A nanobody against a bacterial DUF5615 domain-containing protein

The starting design is a nanobody with this sequence: QVQLQESGGGLVQAGGSLRLSCAAAGRTSGINAMGWFRQAPGKEREFVGTMDWGGGSTYYADSVKGRFIISRDNAKNTVYLQMNSLKPEDTAVYYCAALMRLGGGSLFRTYWGQGTQVTVSS

Its target, the DUF5615 protein, has this sequence: MSAARLYVDEDVHSAVAAQLRRRGYDVTSAGESGNLGASDGAQLEFAAFQGRAILTFNVGDFCRLHTEYIRTGREHCGVIVSDQVPIGEVVKRCVRLLSTLTADELRGDTQFLGSWR

Predicted complex (target, then binder):
């Protein structure tokens, strides 16, 4: 039983990863991974390979990718989508989510960060 | 298409050690990372650990950190998993995986080995 590890997509403010790490969560970002400019599918594949759920503001594309993964029998480690809200709110909601759900509970699933107000 | 060949699985007593190997062959240009996943009976496949191809940075699941060590042979496109202090709960099929950069760098795709059984007896 382990807390989920997170990969922060390039469209999310870089400060989110840093603030979550300060709170003890295992978080990396697209910038730190050398993946700026990679497609949304590449971001998801990279995150899944590292055993990380992905956090993104690109709701539509990642919901579509989730559906594609299901249809083709592929698995990711969780997709967390959010509206663009202030950085502090993103961090607060991520802390609630990550402290509540295990990595196993997130695997293969989609979560709306707005539900973690 | 990259092909992954795993070896080194088997039966071992609790507290013992095993070393798994995975060689990448065929289309090996574009390897971004290699690593290991495992699947115990009745459970979903879980991340064990990976090594980035460029810098050699390693990442591990909490359940194996401090006991398992990933290394590679830089010349052979081969990754190893040294498993120490083995426990019955480490019993699983261990899969090698390679993250391949495709499409001129805009795409990634994961390729899997066939798996090798590790059984840890109490």
């Amino acid at each position: 039983m382990s807390a989920a590890r997170l990969y922060v997509d390039e469209d999310v403010h870089s400060a989110v990863a840093a603030q979550l790490r300060r709170r003890g969560y295992d978080v990396t970002s697209a910038g730190e991974s050398g993946n700026l400019g990679a497609s949304d599918g590449a971001q998801l594949e990279f995150a899944a390979f590292q055993g990380r759920a992905i956090l993104t503001f690109n709701v539509g594309d990642f919901c579509r990718l989730h559906t594609e993964y299901i249809r083709t029998g592929r698995e990711h480690c969780g997709v967390i989508v959010s509206d663009q809200v202030p950085i502090g709110e993103v961090v607060k909601r991520c802390v609630r989510l990550l402290s509540t759900l295990t990595a196993d509970e997130l695997r293969g699933d989609t979560q709306f960060l707005g539900s973690w107000r | 298409q990259v092909q992954l060949q795993e070896s080194g699985g088997g039966l071992v007593q609790a507290g013992g050690s095993l070393r798994l190997s995975c060689a990448a062959a065929g289309r090996t240009s574009g390897i971004n990372a290699m690593g290991w996943f495992r699947q115990a009976p009745g459970k979903e496949r879980e991340f064990v650990g990976t090594m980035d191809w460029g810098g050699g940075s390693t990442y591990y699941a909490d359940s194996v950190k401090g006991r398992f060590i990933i290394s590679r042979d830089n010349a052979k496109n081969t990754v190893y998993l040294q498993m120490n202090s083995l426990k019955p709960e480490d019993t699983a099929v261990y899969y090698c995986a390679a993250l391949m950069r495709l499409g001129g760098g805009s795409l990634f795709r994961t390729y899997w080995g066939q798996g090798t059984q590790v059984t840890v007896s109490s």

Numbering runs sequentially along each chain, not by an antibody scheme. All structures and outcomes here are model predictions, untested by experiment.

The binder sits against a target helix carrying A42, E45, F46 and F49. Binder A33, F37, T50, A97, L99 and T110 surround target F49, while binder F108 lies along the helix. Each variant is compared with the reference, the best design so far, which at first is the starting design.

What does D to E at position 52, in CDR2, do? Prediction: affinity is essentially unchanged. Binder D52 only grazes target Q50, whereas the longer E52 hydrogen-bonds to it. Small contacts shift elsewhere, with no net gain, and the mutation is not kept.

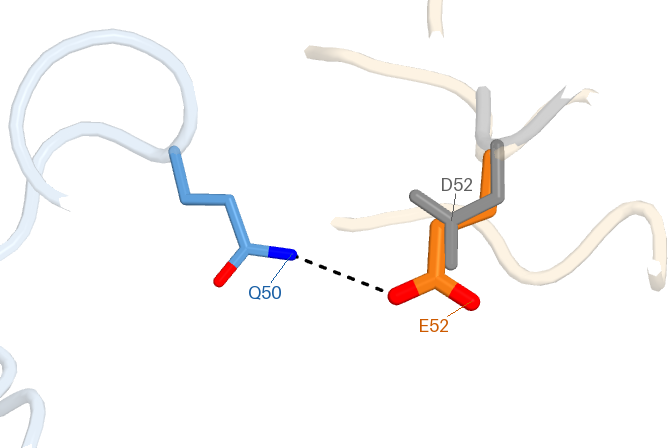
D to E at position 52 beside target Q50, with the old side chain gray, the new one orange and target residues blue. Each close-up shows one of several predicted models, with close polar atoms joined by dashes; the description keeps to bonds found in a majority of the models.

What about G to H at position 35, in CDR1, with R to P at position 109, in CDR3? Prediction: the calculation disfavors the pair. In the reference, binder G35 skims target F49 and binder R109 lies near target R74. The variant cannot be placed reliably. Histidine may crowd F49, or proline may distort the loop.

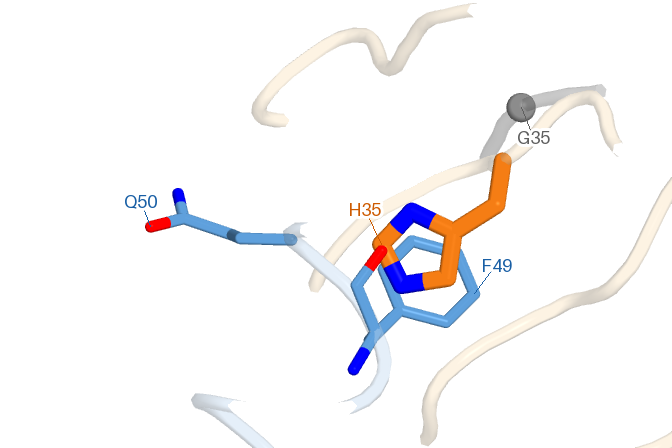
G to H at position 35, overlaid on the reference pose, with target F49 and Q50.

How does T to V at position 50, in CDR2, fare with L to E at position 99, in CDR3? Prediction: affinity falls sharply. Both original residues touch target F49, and L99 also meets target E45 and F46. No dependable pose emerges. A negative charge beside E45 and the aromatic rings is a plausible cause, though this pair cannot separate the mutations.

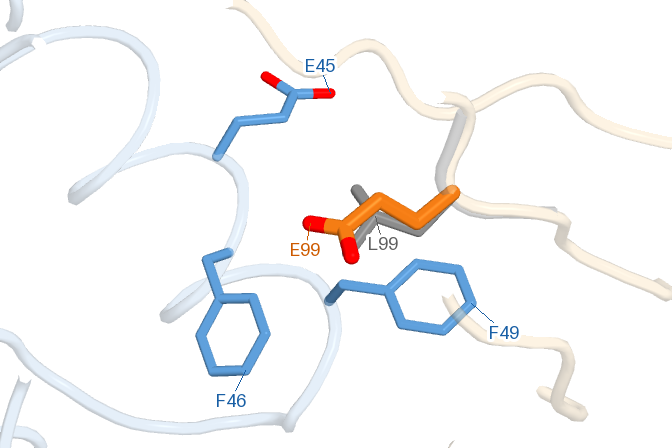
L to E at position 99, overlaid on the reference pose, with target E45, F46 and F49.

What follows from A to R at position 33, in CDR1, with F to I at position 108, in CDR3? Prediction: the pair is expected to hurt badly. Binder A33 rests against target F49, and F108 covers target A42, E45 and F46. The new pose is uncertain. Arginine may be too large, isoleucine may cover too little, or both.

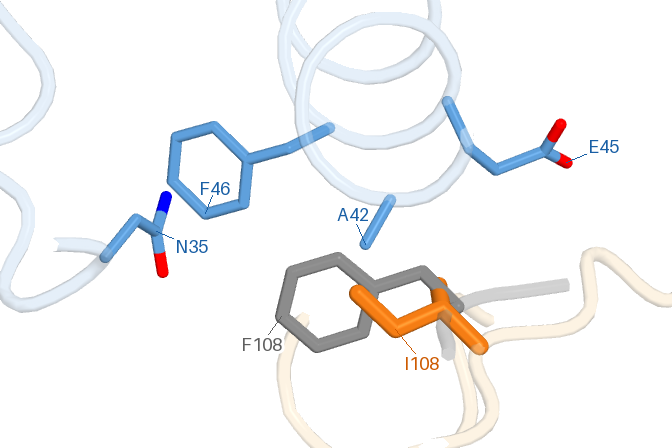
F to I at position 108, overlaid on the reference pose, with target N35, A42, E45 and F46.

What does R to K at position 109 do alone? Prediction: affinity stays about level. The like-charge approach to target R74 disappears, and lysine just brushes target E45. That repulsion apparently costs little, and the reference stands.

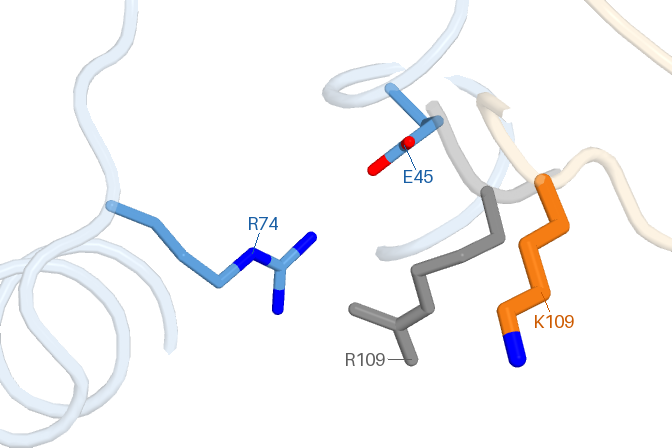
R to K at position 109, with target E45 and R74.

And F to Y at position 108? Prediction: the calculation has no real preference. Tyrosine keeps the ring against target A42, E45 and F46 and adds a hydrogen bond to target N35. That bond may only repay the cost of taking the hydroxyl out of water. F108 stays.

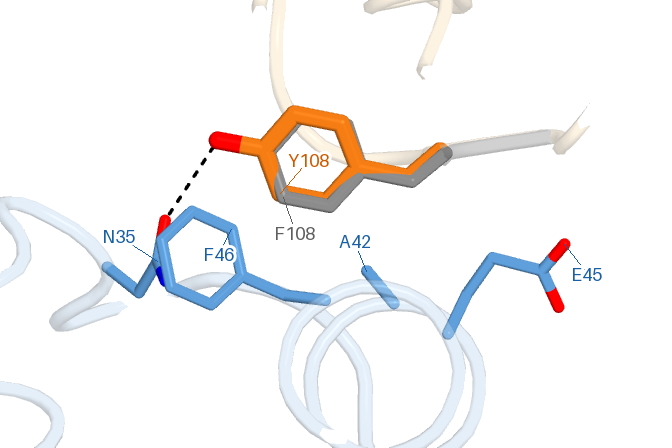
F to Y at position 108, with target N35, A42, E45 and F46.

What happens with R to Y at position 109? Prediction: affinity hardly moves. Tyrosine removes the positive charge near target R74 but makes only glancing contact with it and target E45. The side chain here seems peripheral, and R109 remains.

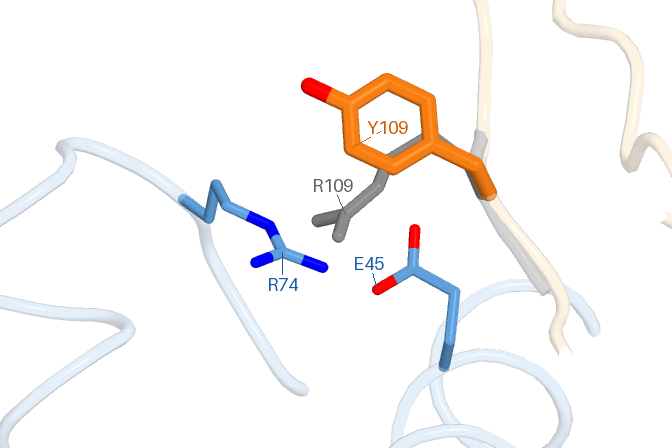
R to Y at position 109, with target E45 and R74.

How does L to F at position 99 fare? Prediction: affinity decreases. Leucine fits among target E45, F46 and F49, whereas the phenylalanine variant has no trustworthy pose. The ring may need more room than the site offers.

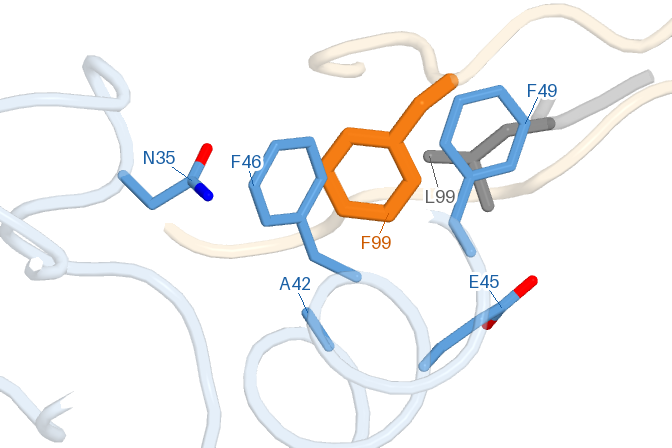
L to F at position 99, with target N35, A42, E45, F46 and F49.

What does L to E at position 99 do alone? Prediction: it is computed to be strongly unfavorable. The model again cannot settle on a pose. This mutation suffices for a large loss without V50, probably because it swaps leucine's packing for a partly buried charge near target E45.

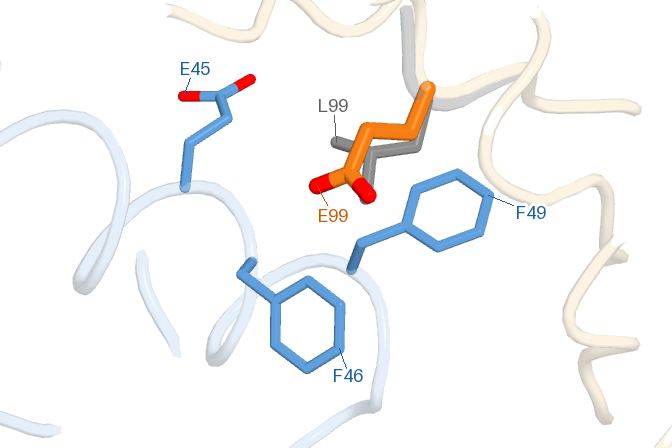
L to E at position 99, overlaid on the reference pose, with target E45, F46 and F49.

What about L to H at position 99? Prediction: affinity falls steeply. No reliable contacts replace those of leucine with the target helix. Like phenylalanine, histidine brings a rigid ring, which may fit this space poorly.

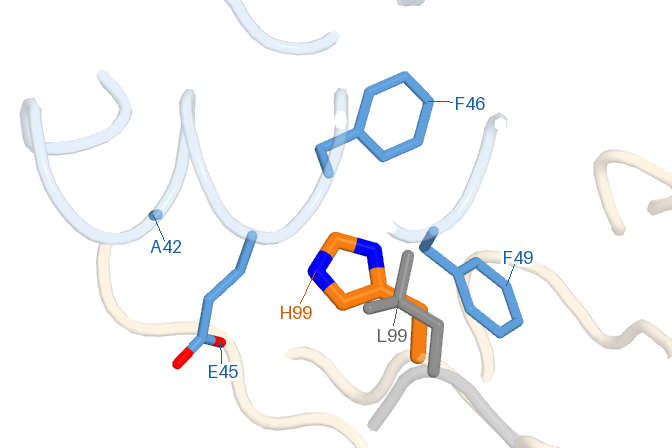
L to H at position 99, with target A42, E45, F46 and F49.

What comes of M to V at position 34, in CDR1, with L to N at position 99? Prediction: affinity increases, and this variant becomes the reference. Binder V34, like methionine, scarcely meets target F49. N99 keeps contact with F49 but gives up target E45 and F46. Meanwhile, binder N32 gains a hydrogen bond to target N35 and contact with F46, and binder S106 pairs backbones with target S39.

Asparagine is neutral and close to leucine in shape, so it may fit where rings and glutamate do not. Neither mutation is tried alone, however, so the credit belongs to the pair.

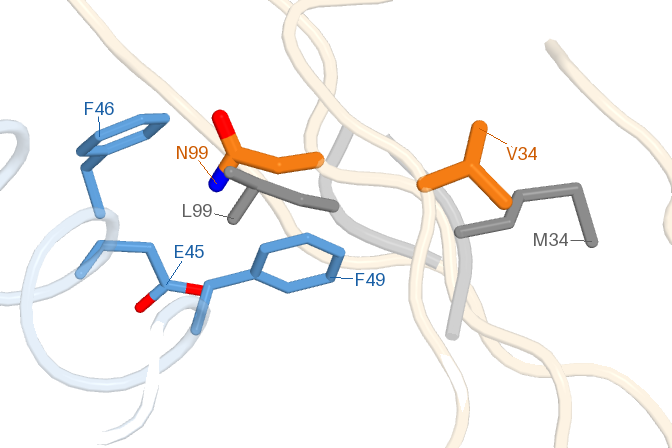
L to N at position 99 and M to V at position 34, with target E45, F46 and F49.

How do A to G at position 97 and F to L at position 108, both in CDR3, fare? Prediction: the calculation strongly disfavors them. In the reference, A97 touches target F49, and F108 spans target N35, A38, A42, E45 and F46. The variant's placement is unreliable. Both mutations shrink side chains and may leave gaps, but their shares are unknown.

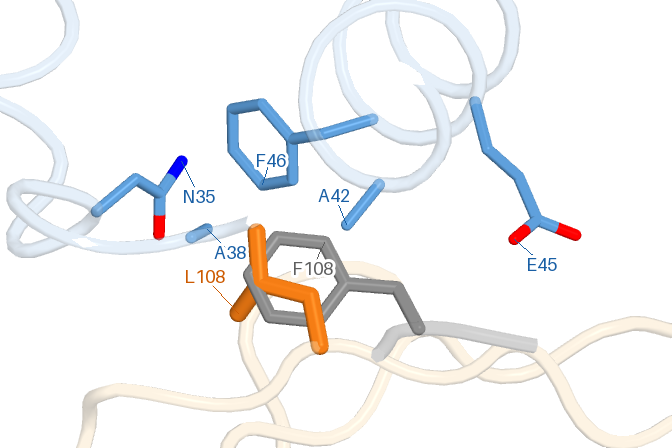
F to L at position 108, with target N35, A38, A42, E45 and F46.

What does N to G at position 32, in CDR1, do? Prediction: affinity decreases greatly. Glycine has no side chain to reproduce the hydrogen bond to target N35 or the packing on target F46, and no convincing pose is found. Extra loop flexibility may add to the loss.

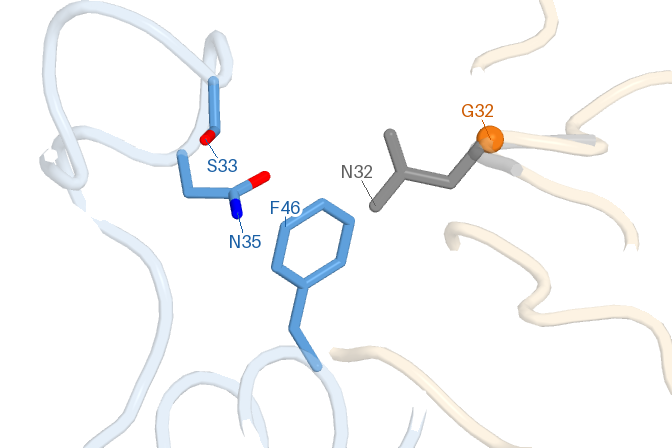
N to G at position 32, with target S33, N35 and F46.

What about G to V at position 105, in CDR3, with F to I at position 108? Prediction: the combination is expected to hurt severely. Binder G105 only grazes target A38, while F108 makes broad contact, and the variant's pose is unresolved. Every variant lacking a ring at 108 fares badly, which casts suspicion on isoleucine, but each also carries another mutation.

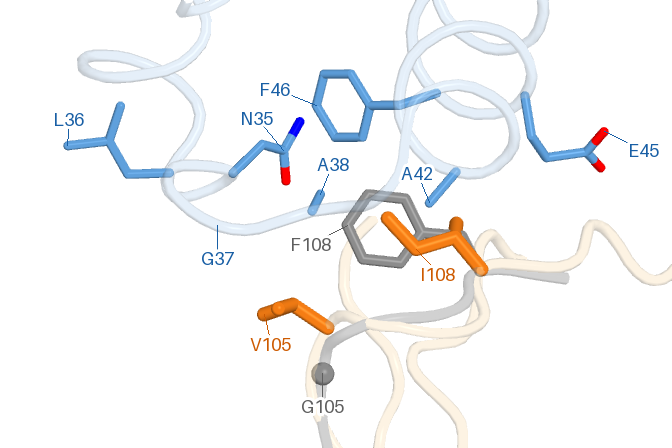
F to I at position 108 and G to V at position 105, with target N35, L36, G37, A38, A42, E45 and F46.

What does D to E at position 52 do in the current reference? Prediction: affinity rises, and the mutation is carried forward. Here D52 already hydrogen-bonds to target Q50. Glutamate keeps that bond and also reaches target S33, bonding to it and packing against it. The same mutation was neutral earlier, so its extra length seems to pay only in the setting created by V34 and N99.

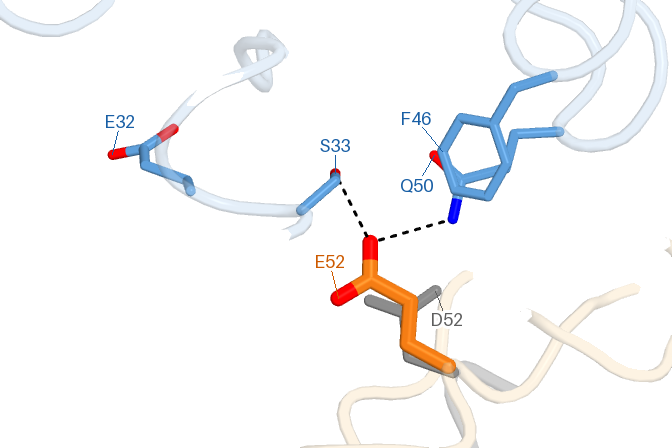
D to E at position 52, with target E32, S33, F46 and Q50.

How does S to F at position 106, in CDR3, fare? Prediction: it is computed to be highly unfavorable. Binder S106 hydrogen-bonds through its backbone to target S39. Phenylalanine loses that bonding and leans on target L36 instead, suggesting that its bulk displaces the loop.

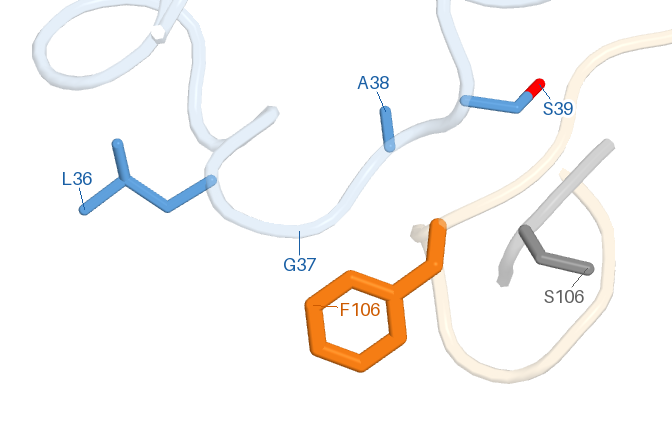
S to F at position 106, with target L36, G37, A38 and S39.

What does G to L at position 105 do? Prediction: the calculation favors it, and it joins the reference. Where glycine hardly touched target A38, leucine packs against target G37 and A38, small residues that leave room for a nonpolar side chain. L105 also takes over the backbone pairing with target S39 from binder S106, which keeps its other bond to S39.

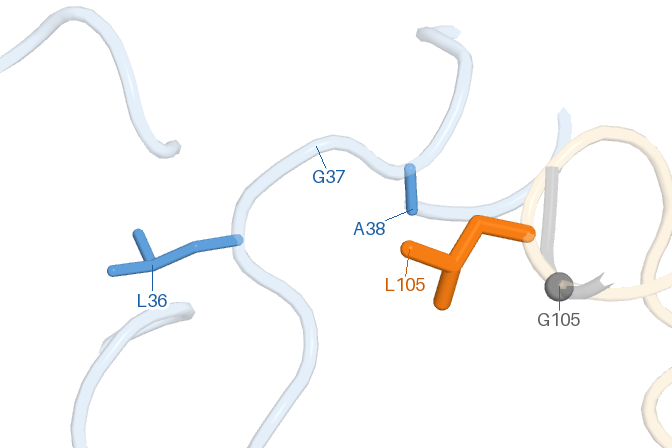
G to L at position 105, with target L36, G37 and A38.

The best design overall carries V34, E52, N99 and L105. It has a confidently modelled interface and is predicted to bind far better than the start.

Its sequence is: QVQLQESGGGLVQAGGSLRLSCAAAGRTSGINAVGWFRQAPGKEREFVGTMEWGGGSTYYADSVKGRFIISRDNAKNTVYLQMNSLKPEDTAVYYCAANMRLGGLSLFRTYWGQGTQVTVSS

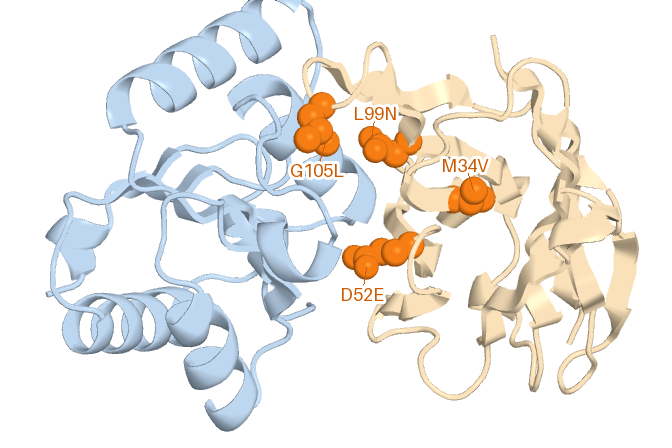
The whole final complex, with the target pale blue, the binder pale orange and side chains that differ from the start as orange spheres.

The predictions favor a binder that encloses target F49 with A33, F37, T50, A97, N99 and T110, and lays an aromatic ring, F or Y, along the helix from position 108. Position 99 appears to need a compact, neutral side chain: leucine, or preferably asparagine paired with V34.

Around this core, the calculation favors binder N32 for target N35 and F46, binder E52 for target S33 and Q50, and binder L105 for target G37 and A38, with a small S106 beside target S39. Position 109 accepts R, K or Y. The predictions argue against rings or glutamate at 99, glycine at 32 and phenylalanine at 106, and, less conclusively, against removing the ring at 108.